The target is a DUF4440 domain-containing protein from an unclassified Sphingomonas, and the sequence used may represent just one domain of it. Its binding site combines strands, loops and short stretches of helix, presenting a largely nonpolar surface with arginines around the edge.

Target sequence: MRYSSTYAGRFRRMIGISAVAAIMALAGESAAHPSRSASEPFVPLLRGFLDAERDFDQAGIAARITQDYVEVSPIGEVDERERMLGFYALANKRAAPAIALDEVTTQVVRDAATVTARLGYSVPGPDGQVRMIVMRGGFVFRRERGNWKIAFAQYTPIRPSKSGR

Starting binder, a 72-residue helical miniprotein: MDEEVEEIVELLVKAVNDDDEDAFEEILDKLGHTHFKQAMIIYLLDIAENSDDDEEAEEEVKEILSYFFQPV

Backbone model:
């Protein structure tokens, strides 16, 4: 059978898998205790990580992630620390958009923290209009030798929303 | 620059219309594997798949791609 029919199927599967994971975090965790006595603000830590990535600052990225860091990409690739760092070799640097962070949630339990955030990347569109490429990021921070570092990241693309927020 | 953008547009069409996995992998190789680049590729594929196939969609794709091929 030669009819082309499956473009939506393959990409929908990739996108669908990522989108389902984000819903559970929002529903269950927002009523949890927002802070403890180890009250380091995770928003500045996350912004520092994202800024290092925007700048292709490989050493800055490495300083902010754990030795056993793992990342799940928007297309579902699992990238360990050295492979992910390799994506940010300076020779690969290109123009990078401004990154907006909002809708941040944080839950701290002992020496671990779960942080979610909406990541908005502003890119130019036709007629001078700005377009927003949006993802929901999920991050696990862990203390490593007394410092909070990102141990896990997962990125879920967000379609233009019909449910808001 | 314009040639590289046009090449990626042709690869996007192949990835969408022909379910061409090799075209998709070539887009990744050309644009990069960072999470932002992957999100951008997904966004561009969504435009290519869901547009009413007019020249405005192609202009949007080219505008986005041209921004990312600028020297830093």

All structures and outcomes here were computed by a structure prediction model, and real binding may differ.

In the starting model, the binder's third helix lay across target Pro74, Ile75, Tyr121, Ile133 and Met135. Its fourth helix met target Ala95 to Pro97 and Val123 to Pro126, while the loop after its second helix rested against target Phe87 and Tyr88.

## Variant 1: Glu63Asp

Glu63Asp left predicted affinity essentially unchanged. Binder Glu63 had lain against target Pro124 and Gly125, whereas the shorter aspartate only grazed Pro126. That contact apparently contributed little, and the starting design was retained.

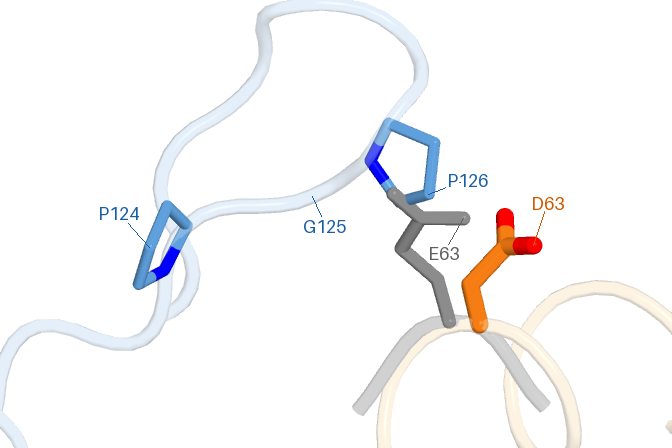
Glu63Asp near target Pro124, Gly125 and Pro126, with the old side chain in gray, the new one in orange and target residues in blue. These views use one predicted model apiece and draw its polar contacts as dashes; the discussion ignores those that don't recur across predictions.

## Variant 2: Lys30Ser, His33Asp, Glu63Met

Together, Lys30Ser, His33Asp and Glu63Met produced a predicted loss and were dropped. Binder position 30 had no stable target contact in either form, Asp33 still met target Phe87, and Met63 kept the glutamate's partners. However, the binder moved, and its Phe24 and Leu28 left target Ile75. A carboxylate may be a poor neighbor for the Phe87 ring, but no single mutation could be blamed.

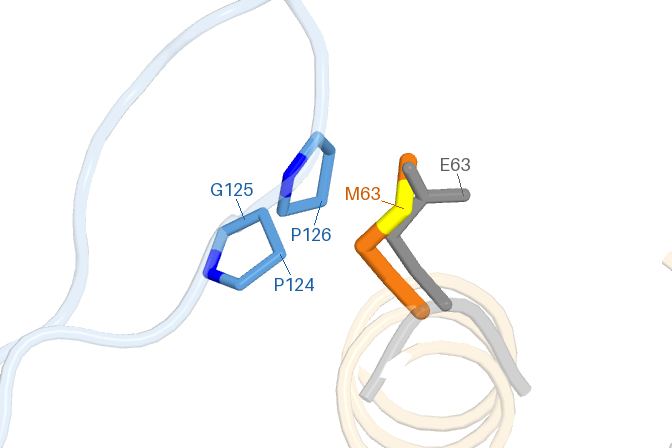
Glu63Met beside target Pro124, Gly125 and Pro126.

## Variant 3: Val16Trp

Val16Trp was predicted to be neutral and was not kept. The valine, in the binder's first helix, had no lasting target contact, while tryptophan reached target Met1. As the binder repositioned, its Glu49 gained a salt bridge to target Arg159 and its Leu28 lost target Ile75, changes that may have offset each other.

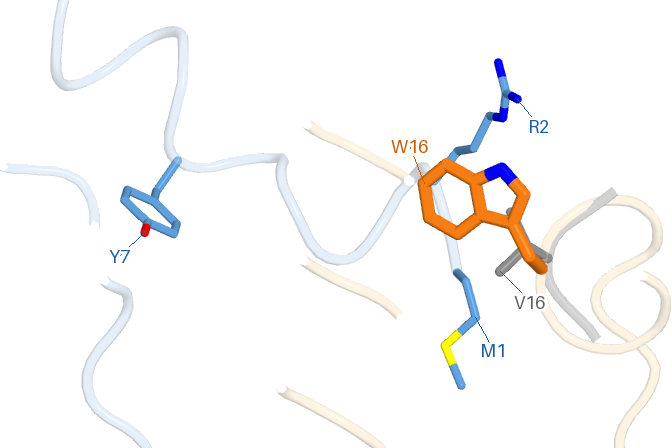
Val16Trp with target Met1, Arg2 and Tyr7.

## Variant 4: Tyr67Phe

Predicted affinity increased with Tyr67Phe, which became the best design so far. The tyrosine, in the binder's fourth helix, had rested against target Ala95 and Pro124 and hydrogen-bonded to the Ala96 backbone. Phenylalanine gave up that bond but kept both neighbors and added nonpolar contact with Ala96. This patch of alanines and proline seemed to prefer a wholly hydrophobic partner.

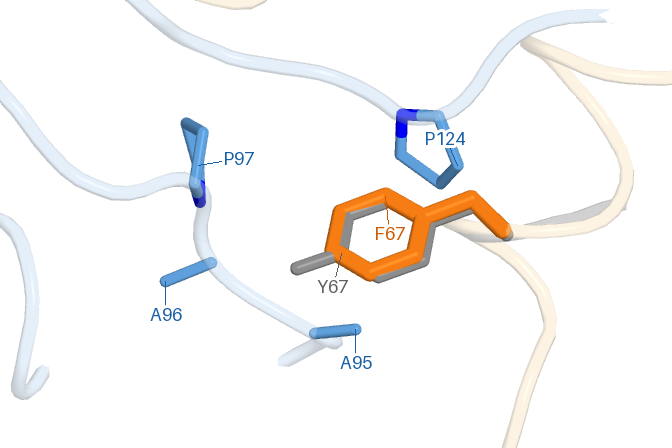
Tyr67Phe among target Ala95, Ala96, Pro97 and Pro124.

## Variant 5: Ala39Leu

Ala39Leu was expected to hurt binding and was set aside. The alanine, in the binder's third helix, had touched only target Met135, whereas leucine also reached Tyr121, Ile133 and Pro157. Yet the binder was displaced, separating its Phe36 from target Ile133 and its Glu60 from target Pro126 and Arg131. The helix probably sat too close to the target here to accept more bulk without disturbing other contacts.

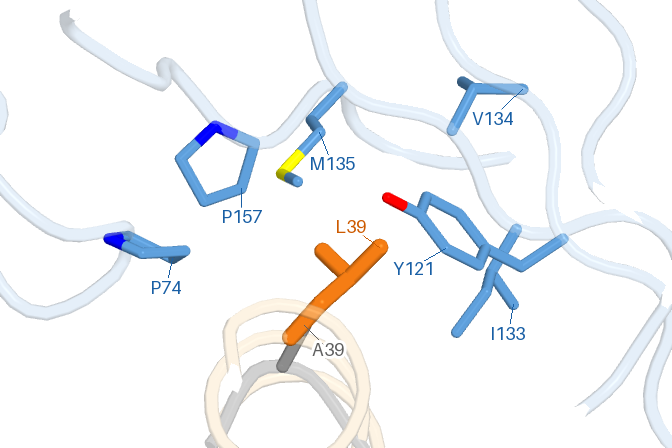
Ala39Leu facing target Tyr121, Ile133, Met135 and Pro157.

## Variant 6: Phe68Trp

Phe68Trp brought a predicted loss and was discarded. Binder Phe68 had fitted against target Ala95, Pro97 and Val123, but tryptophan merely brushed Arg94 and Ala95. Binder Phe36 also lost target Ile133. The larger indole presumably could not occupy the same hydrophobic recess.

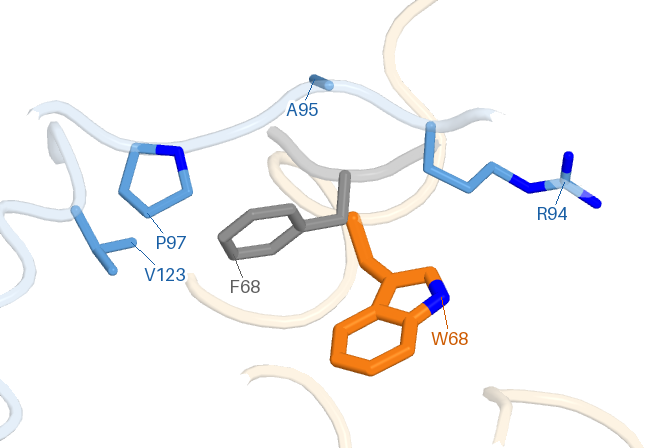
Phe68Trp near target Arg94, Ala95, Pro97 and Val123.

## Variant 7: Phe24Trp, His35Gln, Ala39Met

With Phe24Trp, His35Gln and Ala39Met, predicted affinity decreased sharply, and none was kept. Trp24 nearly lost the phenylalanine's contact with target Ile75. Gln35 exchanged the histidine's hydrogen bond to target Tyr121 for bonds to Glu53 and Tyr88, while Met39 spread beyond Met135 to Pro74, Ile133 and Pro157. The binder shifted, pulling its Phe36 and Met40 off target Ile133. This echoed Ala39Leu and again suggested crowding at position 39, although the other mutations may have contributed.

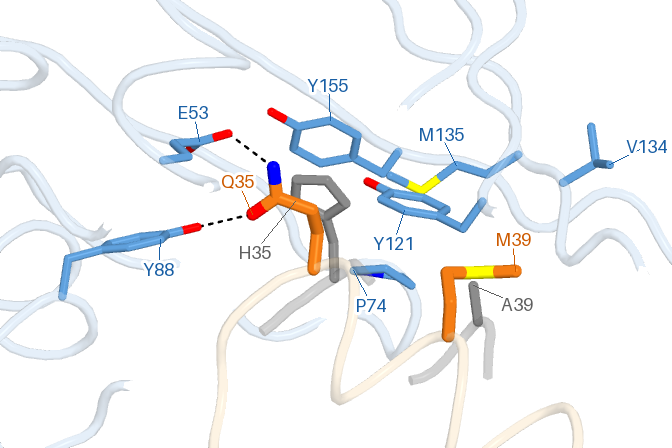
His35Gln and Ala39Met with target Glu53, Pro74, Tyr88, Tyr121, Met135 and Tyr155.

## Variant 8: His33Tyr, Lys37Thr, Phe67Met

His33Tyr, Lys37Thr and Phe67Met gave a predicted gain, making this the best design so far. Tyr33 stayed against target Phe87, plausibly offering it a broader aromatic surface. Thr37 lost the lysine's marginal contact with target Arg94. Met67, still nonpolar, kept target Pro124 and traded Ala95 and Ala96 for Val123.

The binder also settled differently: its Thr34 reached target Phe56, its Tyr43 reached Pro160, and its Lys30 formed a backbone hydrogen bond with Arg94. None of the mutations was tested alone, so the credit belonged to the set.

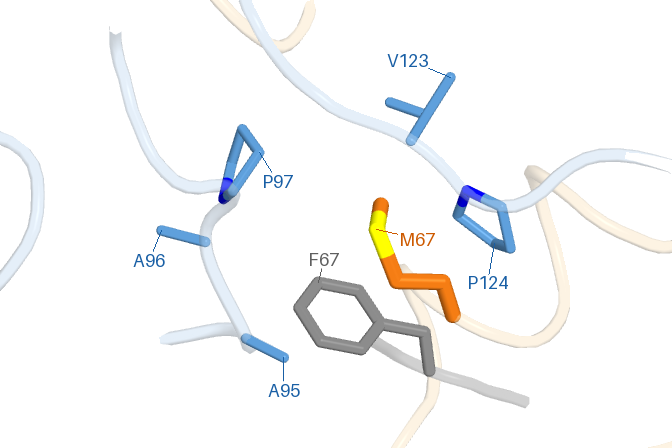
Phe67Met with target Ala95, Ala96, Val123 and Pro124.

## Variant 9: Phe68Leu

Phe68Leu made no appreciable difference to predicted affinity and was not adopted. By now binder Phe68 lay against target Arg94 instead of in its earlier recess, so it probably had less to lose. Leucine only skimmed Arg94 and Ala95, and a shift of the binder returned its Phe24 to target Ile75.

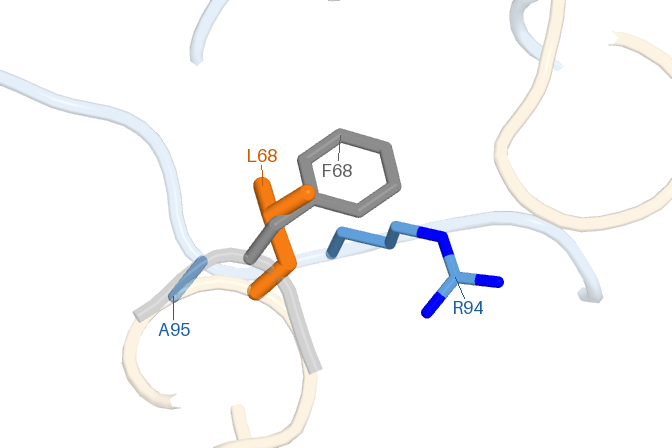
Phe68Leu beside target Arg94 and Ala95.

## Variant 10: Glu49Asn, Ala57Arg, Phe68Val

The combination of Glu49Asn, Ala57Arg and Phe68Val was expected neither to help nor to hurt, and was left behind. Binder position 49 went from glancing contacts with target Arg13 through Gly16 to an equally faint one with Ala8. Arg57 lost the alanine's contact with target Phe11, and Val68 stayed against Arg94. As with leucine, an aromatic ring at position 68 appeared unnecessary in this arrangement.

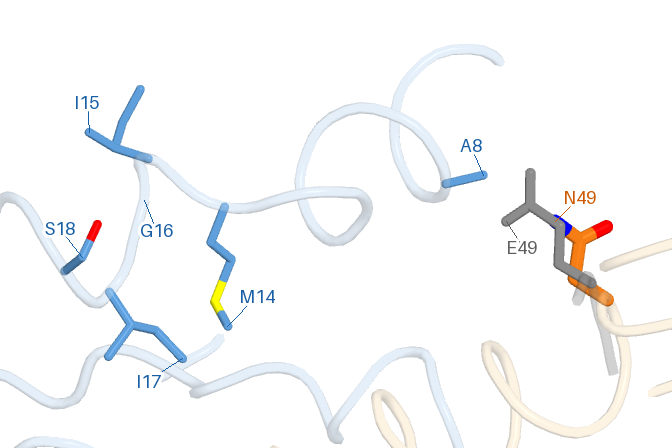
Glu49Asn near target Ala8, Met14, Ile15 and Gly16.

## Variant 11: His35Ala

His35Ala was expected to help, and it became the best design so far. The histidine, at the start of the binder's third helix, had contacted target Pro74, Met135 and Tyr155 and hydrogen-bonded to Tyr121. Alanine kept only Tyr155, but the binder adjusted and gained a backbone hydrogen bond between this residue and target Tyr88. Removing a bulky polar group may have let the helix seat more comfortably. Glutamine, tried earlier in a combination with a large predicted loss, would have offered no such relief.

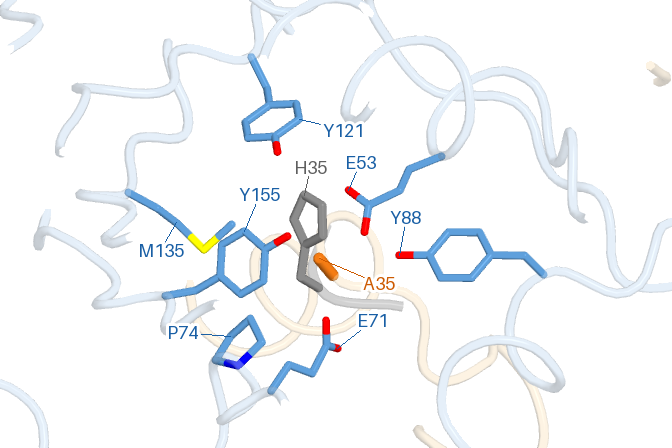
His35Ala among target Pro74, Tyr88, Tyr121, Met135 and Tyr155.

## Variant 12: Phe36Glu

Phe36Glu caused a large predicted loss and was rejected. Binder Phe36 had nestled among target Ala96, Pro97, Tyr121 and Val123. With glutamate, the binder could no longer be placed reliably, so its new contacts were unknown. Replacing the ring with a charge in such a hydrophobic pocket most likely removed a central anchor.

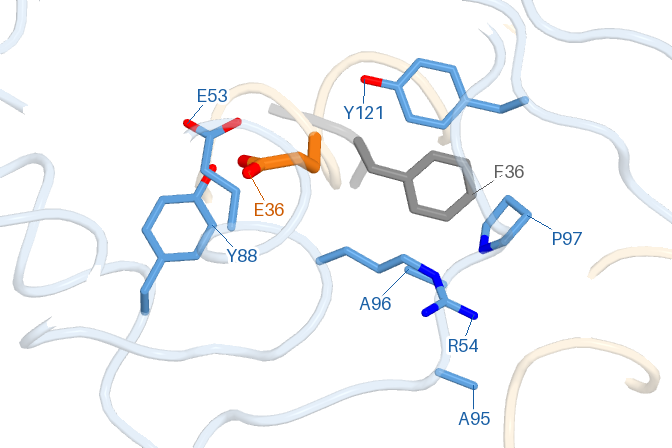
Phe36Glu, overlaid on the earlier design's pose, with target Ala96, Pro97 and Tyr121.

## Variant 13: Ala48Leu

Predicted affinity held level with Ala48Leu, which was not carried forward. Neither side chain at this position in the binder's third helix engaged the target consistently. Elsewhere, binder Phe36 lost target Val123, while binder Glu59 moved away from the like charge of target Asp127, with no evident net effect.

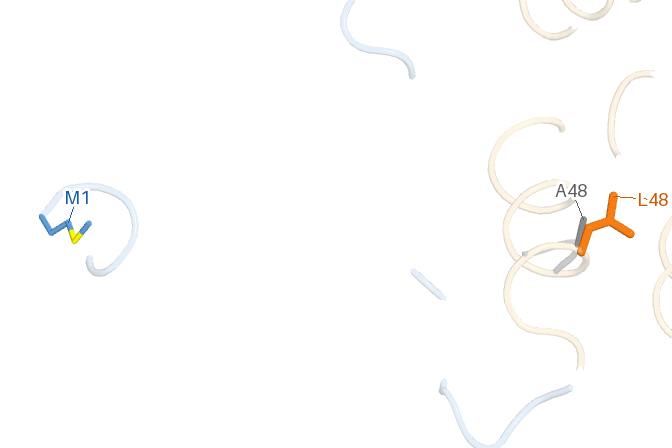
Ala48Leu with target Met1.

## Variant 14: Gln38Met

Gln38Met yielded neither a predicted gain nor a loss, so glutamine stayed. Binder Gln38 had hydrogen-bonded to target Ser73 and the Ile75 backbone while lying against Pro74 and Ile75. Methionine covered the same residues without those bonds, suggesting that filling this space mattered more than the polar tip did.

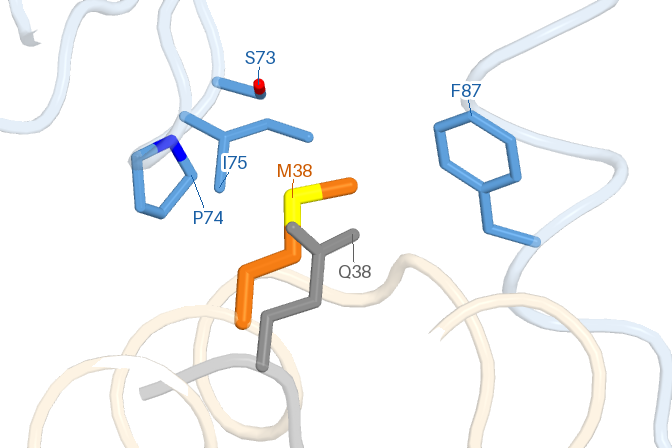
Gln38Met against target Ser73, Pro74 and Ile75.

## Variant 15: Phe36Met

Predicted affinity decreased with Phe36Met, and the phenylalanine was retained. Methionine still reached target Ala96, Pro97 and Tyr121, but not Val123. The binder moved, losing the backbone hydrogen bond from its Ala35 to target Tyr88 and the contact of its Leu28 with target Ile75. The predicted loss was milder than with glutamate, implying that the pocket needed a hydrophobic occupant and was better filled by a flat, rigid ring.

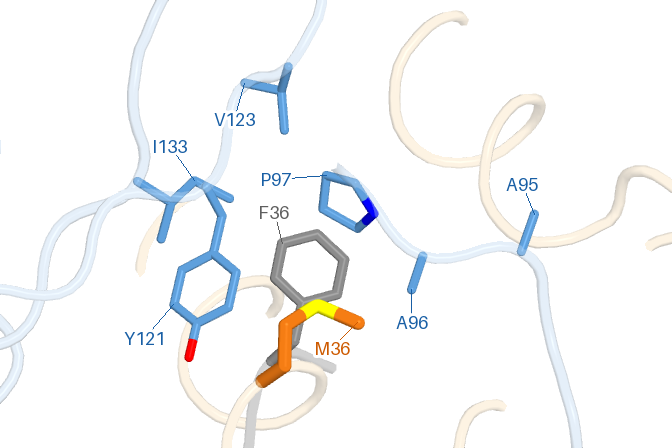
Phe36Met among target Ala96, Pro97, Tyr121 and Val123.

## Variant 16: Val16Ala

Val16Ala had no clear effect on predicted affinity and was not kept. Binder Val16 had no persistent target partner, and alanine came only fleetingly near target Thr6. Together with the tryptophan result, this suggested a peripheral position indifferent to size.

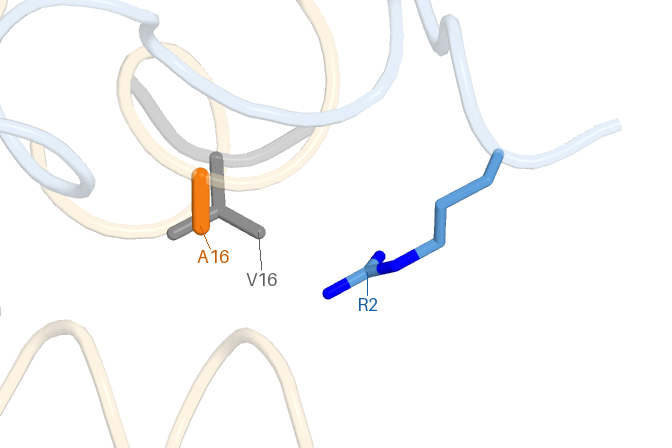
Val16Ala near target Arg2.

## The resulting design

The best design overall was variant 11, carrying His33Tyr, His35Ala, Lys37Thr and Tyr67Met, the last reached by way of phenylalanine. Its predicted affinity was far above that of the starting binder, and its interface was modelled with confidence.

Final sequence: MDEEVEEIVELLVKAVNDDDEDAFEEILDKLGYTAFTQAMIIYLLDIAENSDDDEEAEEEVKEILSMFFQPV

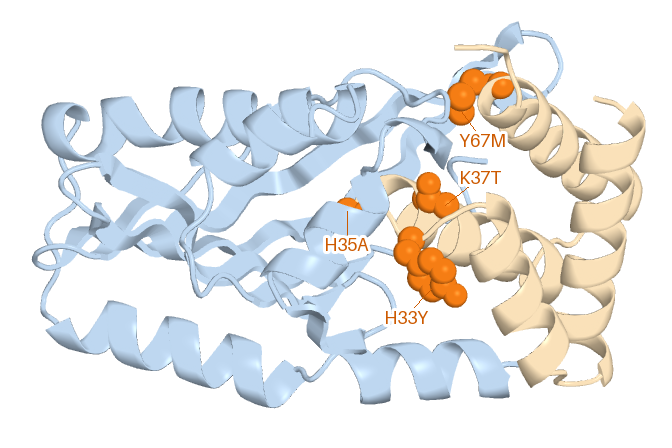
The final complex, with the target in pale blue, the binder in pale orange and side chains that differ from the start as orange spheres.

## What this target wants

The predictions favored phenylalanine at binder position 36, in the pocket formed by target Ala96, Pro97, Tyr121 and Val123. They favored alanine on either side, at position 35 against target Tyr155 and position 39 against Met135. Position 67 suited a nonpolar side chain beside target Pro124, and tyrosine at position 33 against Phe87 was supported only as part of a combination. Position 38 accepted glutamine or methionine over target Pro74 and Ile75.

Binder Phe24, Leu28, Met40, Ile42 and Tyr43 extended the hydrophobic face over target Ile75 and Ile133, while binder Asp46, Glu56 and Glu60 paired with target Arg159 and Arg131, though none was tested individually. Positions 16 and 48 offered no predicted gain, nor did shortening Glu63.

The predictions argued against charge or loss of the ring at binder position 36, bulk at 39, and tryptophan at 68. Overall, they favored a closely seated third helix over larger side chains that added local contacts while displacing the rest of the binder.